The target is a YdhG-like domain-containing protein from Schleiferilactobacillus.

Target sequence: MPEKPEVKDIQDYLNQASVDARPLLTALDHFINEEWPGAEPTIKYGQPFYLLNGQRLSIAAYQKHVSVSSNQDVPQKLAAEFTKGGYDVGAKRVNIAFHQDIPEELLHQWLQHIIQSVEA

Starting minibinder sequence: SEELSEEELDKIAERIYRRLKEKGEKGVKLAPVVSIFAQAYVYQLDSEEVEKRLKAVGLTMEDLGLTEDILENASIFVNFLKKNHPEFYKSLVN

This is the structural model for those sequences.
Amino acid sequence: MPEKPEVKDIQDYLNQASVDARPLLTALDHFINEEWPGAEPTIKYGQPFYLLNGQRLSIAAYQKHVSVSSNQDVPQKLAAEFTKGGYDVGAKRVNIAFHQDIPEELLHQWLQHIIQSVEA
Amino acid sequence: SEELSEEELDKIAERIYRRLKEKGEKGVKLAPVVSIFAQAYVYQLDSEEVEKRLKAVGLTMEDLGLTEDILENASIFVNFLKKNHPEFYKSLVN
């Protein structure tokens, strides 16, 4: 059974990241801290999470991309815009390949949707 | 509003656990499946690679209730088993 070093905090995660993923992860951490300054950064399941008011974002590096994930859907209109921009998008995640820039305007819009969402 | 809680994450893991046990009752060998989840977590496998490995053992992501955010599900499930079902986990990795 393969195992992986413990990650204690966001900085530790960034320091352990591959050379290819670290620039994107660092930029995403910075973006989230600026756009969502009240969110609590923490490590869950070995990955960075940002938590506030029942909402979450998480970031994770994969072999060829970084993902930004949430408990909230990417609204269909934004999903279309991410796709038009060349980003792979799922129901609750957006993938950013190592050669791509962070789609800051679209991520801003998704984050605003996440912040404003309430649970039924 | 709702804060993300360990209880909600445990519900995801419990769903995967139940589906995996159902497959085991039907004769699916569970140790390779748990190994795929551990590999996904350790090697940062994306959903395409996880799905390929599951197919090789006769399963789909749907069979296990996995979402597109496969790494989150895999790490939640492995940690859930280690914490809440340690003897079950131990039996699968030997």

All structures and binding outcomes described here are computed predictions, not experimental measurements.

Does combining Q44R, D69E and E72M strengthen or weaken the complex with the target?

Prediction: It weakens the modelled complex. Neither this mutant nor the starting design can be placed reliably on the target, so contacts cannot explain the difference. The starting design remains the template, the best design so far, on which each new mutant is built.

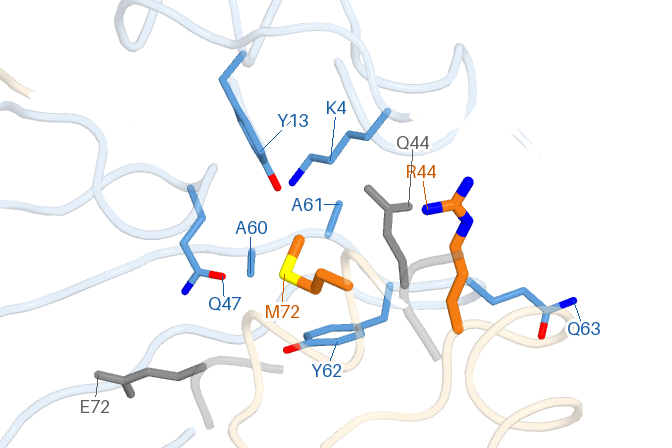
Q44R and E72M (old side chains gray, new ones orange), with target residues including Gln47, Ala61 and Tyr62 in blue. In every panel, a dashed line is a polar contact in that particular model; the text goes by what most predictions agree on, which may be fewer bonds.

What is the binding consequence of S1K with E68F?

Prediction: Reduced binding is expected. The edits add a positive side chain at the binder's N-terminus and make an acidic loop residue aromatic. There is still no dependable binding mode to interpret, and both are dropped.

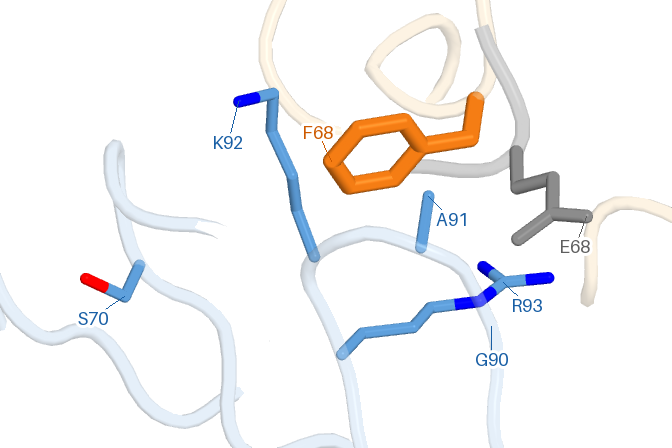
E68F with target Ser70, Gly90, Ala91, Lys92 and Arg93.

Where does the mutant carrying L4K, D63E and E72M stand relative to the template?

Prediction: Ahead, and it becomes the template. A credible binding mode emerges, with binder Met72 against target Tyr45. Binder Lys4 only grazes target Gly54, and binder Glu63 has no lasting partner. Methionine plausibly suits an aromatic surface better than glutamate does, but E72M was also in the unsuccessful first mutant and cannot take sole credit.

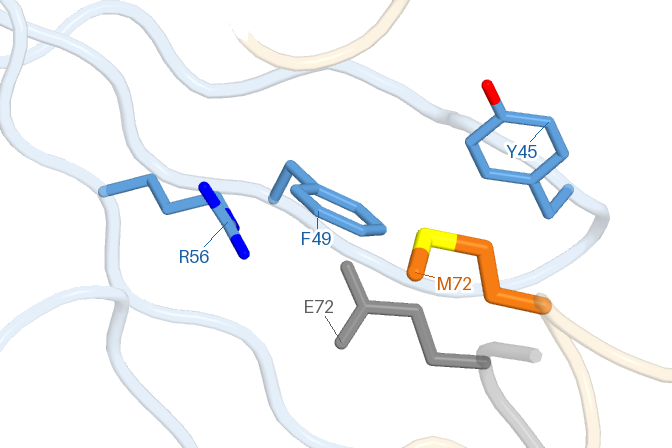
E72M with target Tyr45, Phe49 and Arg56.

Do S1G, A38F and Y43L together improve binding?

Prediction: No, they bring a large predicted regression. In the template, binder Ser1 rests on target Asn53, binder Ala38 meets target Met1, and the backbone of binder Tyr43 hydrogen-bonds to target Gln63. The mutant has no reliable placement. Phenylalanine may crowd the target's N-terminus, although that edit is not isolated.

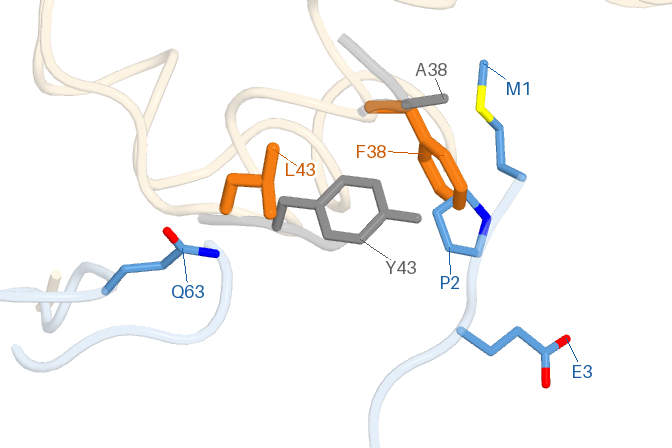
Y43L and A38F overlaid on the template's pose, with target Met1, Pro2, Glu3 and Gln63.

If the template acquires V42I, Y43R and Q44F, which way does binding move?

Prediction: Sharply downward, most likely. Before the edits, binder Val42 touches target Pro2, and binder Gln44 lies against target Tyr62 while hydrogen-bonding to the backbone of target Ala61. Phenylalanine's side chain cannot supply that bond, which may partly explain why the mutant no longer docks convincingly.

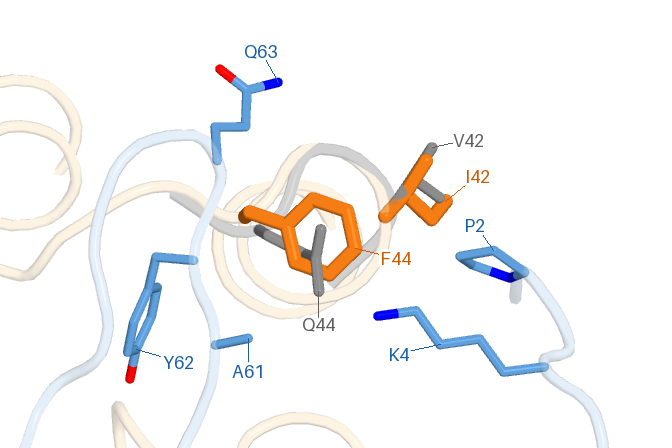
Q44F and V42I overlaid on the template's pose, with target Pro2, Ala61, Tyr62 and Gln63.

Do L9K, I70N and V93A strengthen or weaken the complex?

Prediction: They weaken the modelled complex greatly, leaving its geometry uncertain. Binder Leu9 had nestled against target Lys44, Phe49 and Arg56, whereas binder Ile70 and Val93 made only glancing contacts. Placing lysine between two positive side chains is a plausible cause.

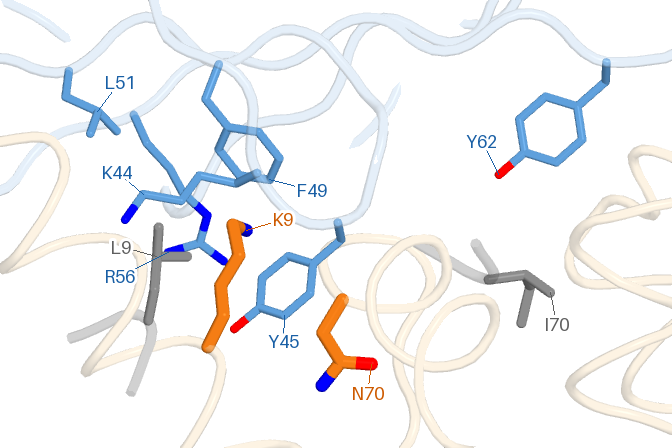
L9K and I70N overlaid on the template's pose, with target Lys44, Phe49, Arg56 and Tyr62.

What do E2M and L9A mean for binding?

Prediction: Enhanced binding is expected, and both edits are kept. In the binder's first helix, Glu2 had sat close to the like charge of target Glu40; methionine instead contacts target Leu51. That relief may outweigh the packing given up by binder Ala9, which merely brushes target Tyr45. Binder Asp69 also trades its hydrogen bonds for a salt bridge with target Arg56.

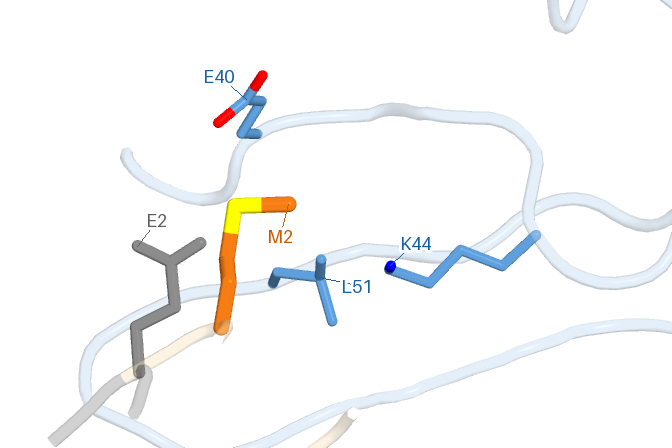
E2M, with the old binder overlaid on the new pose, beside target Glu40, Lys44 and Leu51.

Where does M2H with Y43F stand against the template?

Prediction: Far behind, with no trustworthy binding mode. Histidine is more polar than the methionine that covered target Leu51. Binder Tyr43 loses only its hydroxyl, and since it bonded to the target through its backbone, the contacts do not explain any cost there.

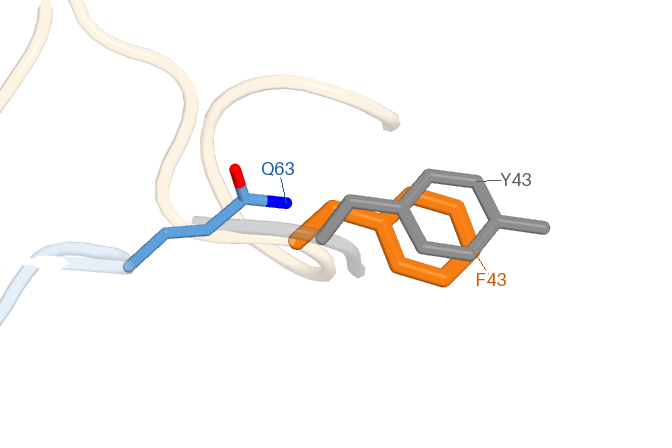
Y43F overlaid on the template's pose, with target Gln63.

Is E68D with M72E an improvement?

Prediction: No, a severe regression. In the template, binder Glu68 forms a salt bridge with target Arg93, and binder Met72 lies across target Tyr45, Phe49 and Arg56. The mutant finds no convincing position, perhaps because aspartate has less reach and glutamate is costly to bury against aromatic rings.

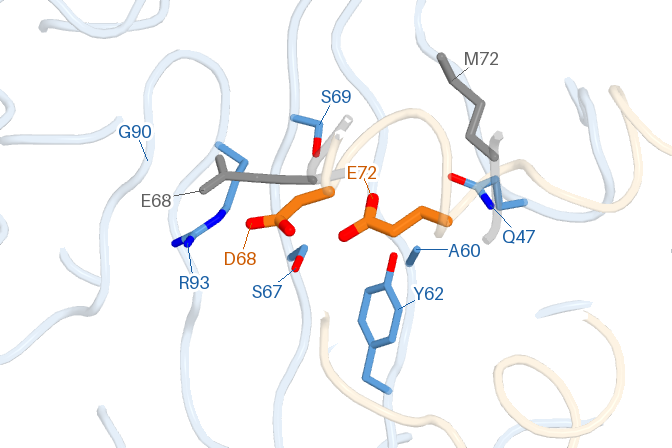
M72E and E68D overlaid on the template's pose, with target residues including Gln47, Tyr62 and Arg93.

If the template takes on M72A and Y89L, where does binding go?

Prediction: Downward, most likely. Binder Ala72 only skims target Tyr45 and Gln47, and binder Leu89 loses tyrosine's faint contact with target Met1. The salt bridge from binder Asp69 to target Arg56 also disappears. This suggests that position 72 needs nonpolar bulk as well as neutrality.

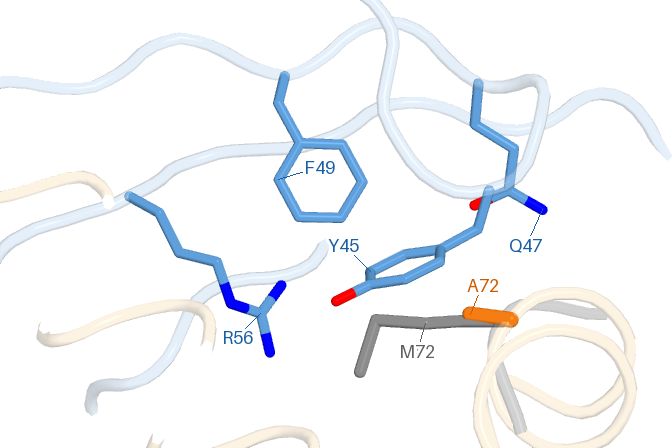
M72A with target Tyr45, Gln47, Phe49 and Arg56.

Does V42T with L45N strengthen or weaken the complex?

Prediction: It weakens the computed complex substantially, and no clear pose remains. Binder Val42 had rested on target Pro2, with binder Leu45 lightly touching target Tyr62 and Gln63. Both replacements add polarity at similar size, so lost hydrophobic packing, at the interface or within the binder, may be responsible.

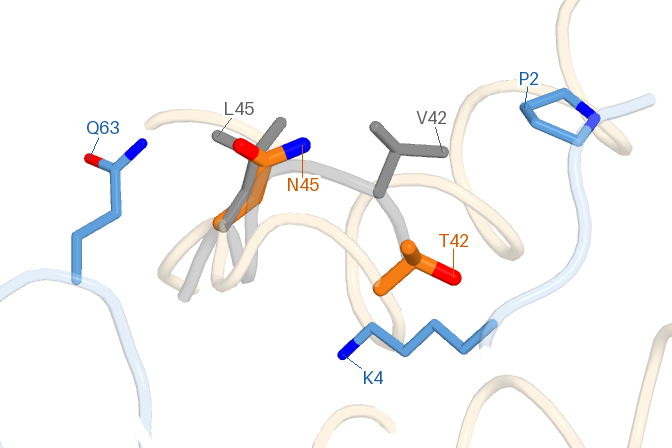
V42T and L45N overlaid on the template's pose, with target Pro2, Lys4 and Gln63.

What is the binding consequence of G24L with Q44R?

Prediction: Enhanced binding is expected, and both edits join the template. Binder Arg44 stays against target Tyr62 but loses glutamine's hydrogen bonds and approaches positive target Lys4, so its contacts do not explain the gain. Elsewhere, binder Glu8 regains a salt bridge with target Arg56. Binder Leu24 makes no persistent target contact, but may steady the first helix better than glycine.

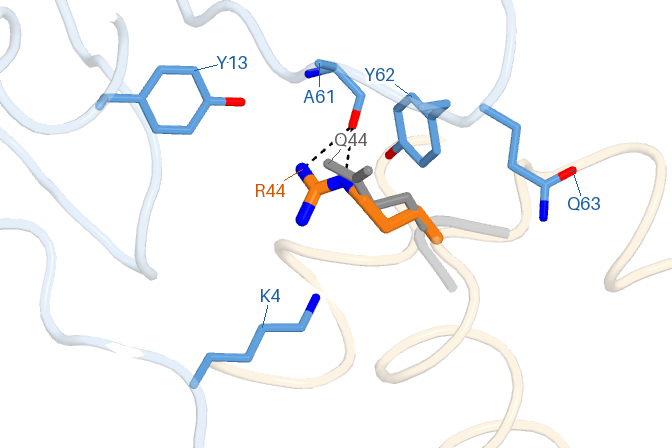
Q44R with target Lys4, Tyr13, Ala61, Tyr62 and Gln63.

Where do Y41F and N79D place the design relative to the template?

Prediction: Ahead, and both are carried forward. Binder Asn79 had hardly reached target Tyr45, while aspartate forms a salt bridge with target Lys4. Binder Phe41 lies along target Pro2, Glu3 and Lys4, where tyrosine had contacted target Met1 and Lys4. The new charge pair probably helps, though the edits are not separated.

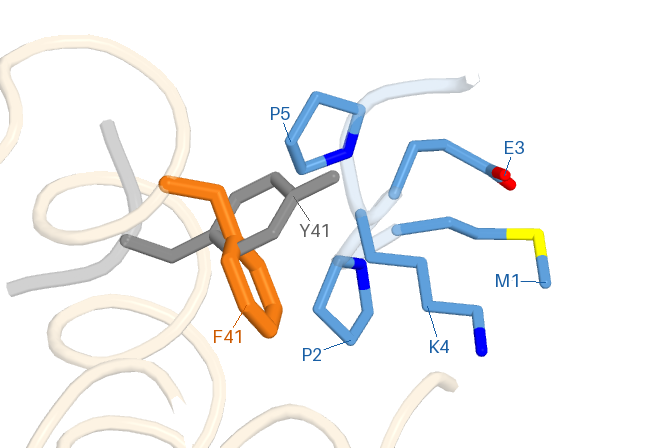
Y41F with target Met1 through Pro5.

Do A9L, F41Y and F88T represent an improvement?

Prediction: Yes, and this mutant becomes the template. The restored binder Leu9 meets target Phe49 and Arg56, and the restored Tyr41 returns to target Met1 and Lys4. The binder shifts, pairing its Ser1 backbone with that of target Asn53. Binder Thr88, like the phenylalanine before it, has no stable target contact, so any contribution is presumably indirect.

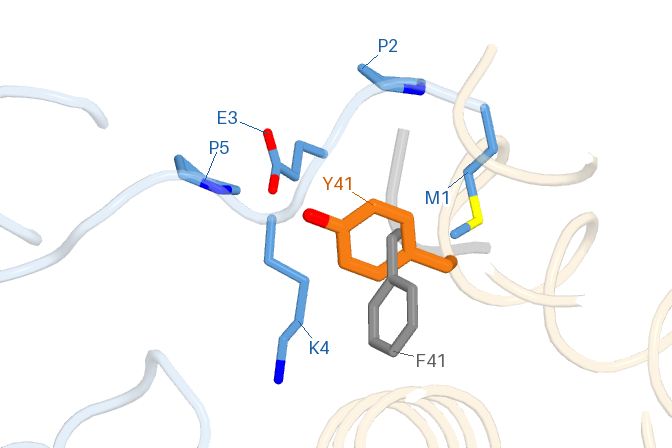
F41Y with target Met1 through Pro5.

If the template acquires D46H and I76M, which way does binding move?

Prediction: Steeply downward, most likely, with no reliable docking. Binder Asp46 had hydrogen-bonded to target His65 and Asn95, while binder Ile76 leaned on target Tyr45. A histidine ring may fail to reproduce the carboxylate's bonds, and flexible methionine may fit less snugly.

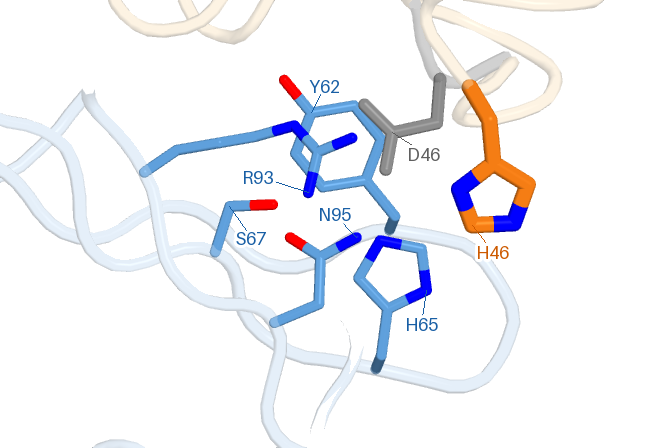
D46H overlaid on the template's pose, with target residues including Tyr62, His65 and Asn95.

Does E8Q with A38L strengthen or weaken the complex?

Prediction: It weakens the modelled complex greatly. Binder Gln8 gains hydrogen bonds to target Arg56 and the Gly54 backbone, and binder Leu38 presses on target Met1, where the old residues made only light contacts. However, binder Lys4 leaves target Asn53 and Gly54, and binder Tyr41 leaves target Met1. New contacts may displace better ones, but the size of the loss is unexplained.

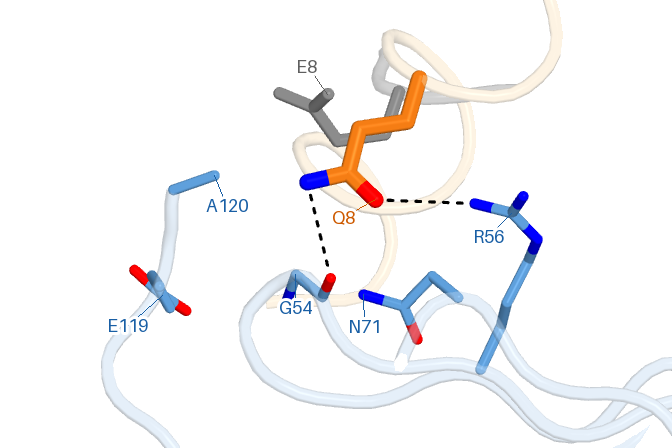
E8Q with target Gly54, Arg56, Asn71, Glu119 and Ala120.

What do D69W and I70W mean for binding?

Prediction: Much reduced binding is expected, and the pose becomes uncertain. In the template, binder Asp69 hydrogen-bonds to target Gln47 and Ser58, and binder Ile70 sits against target Tyr62. Adjacent tryptophans probably overfill this site, besides removing the carboxylate.

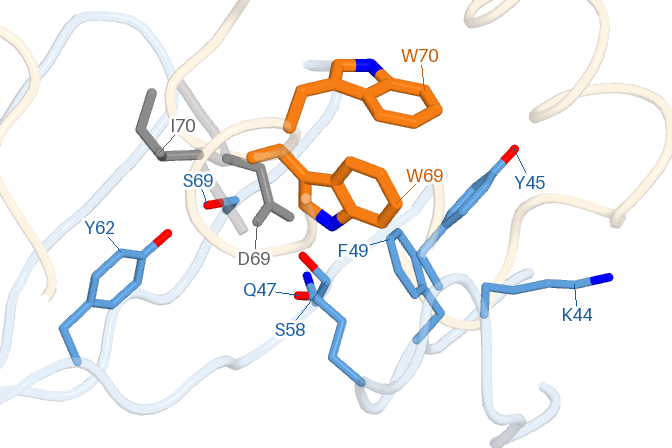
D69W and I70W overlaid on the template's pose, with target residues including Gln47, Ser58 and Tyr62.

Where does R44V with V93I stand against the template?

Prediction: Behind it. Binder Val44 still contacts target Tyr62 but lacks the hydrogen bond that arginine now makes to the backbone of target Ala61. Nearby, binder Asp46 loses its bond to target His65. Binder residue 93 grazes target Met1 either way, so the loop edit at 44 is the likelier cause.

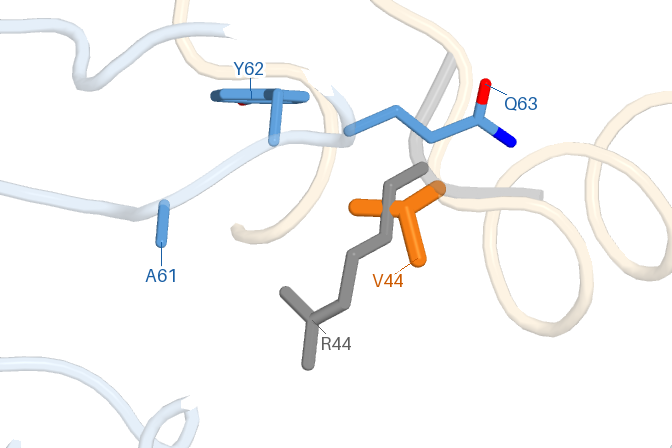
R44V with target Ala61, Tyr62 and Gln63.

Which design comes out best overall?

It is the template carrying E2M, L4K, G24L, Q44R, D63E, E72M, N79D and F88T, predicted to be far better than the start, with a confidently modelled interface.

Final sequence: SMEKSEEELDKIAERIYRRLKEKLEKGVKLAPVVSIFAQAYVYRLDSEEVEKRLKAVGLTMEELGLTEDILMNASIFVDFLKKNHPETYKSLVN

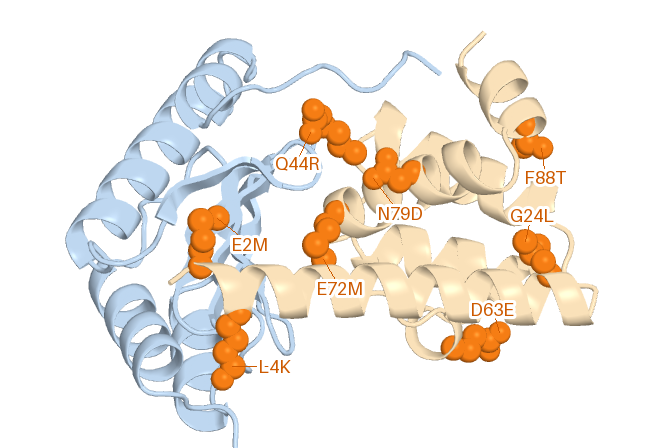
The whole final complex, with the target pale blue, the binder pale orange and side chains that differ from the start as orange spheres.

What does this target want from a binder?

The predictions favor nonpolar side chains against target Tyr45, Phe49 and Leu51, supplied by binder Met72, Ile76, Leu9 and Met2, with alanine also tolerated at 9. Binder Ile70 and Leu71 cover target Tyr62, while an aromatic residue at binder position 41 and valine at 42 meet the target's N-terminus.

They also favor well-placed acids: binder Glu6 by target Lys44, Asp46 by target His65 and Asn95, Glu68 by target Arg93, Asp69 by target Gln47 and Ser58, and Asp79 by target Lys4. Binder position 44 appears to suit a long hydrogen-bond donor, either arginine or glutamine.

On the binder, the predictions argue against lysine at 9, an acidic or small residue at 72, extra bulk at 38, 69 or 70, and replacing Tyr43. Because every mutant combines edits, each of these preferences remains an inference.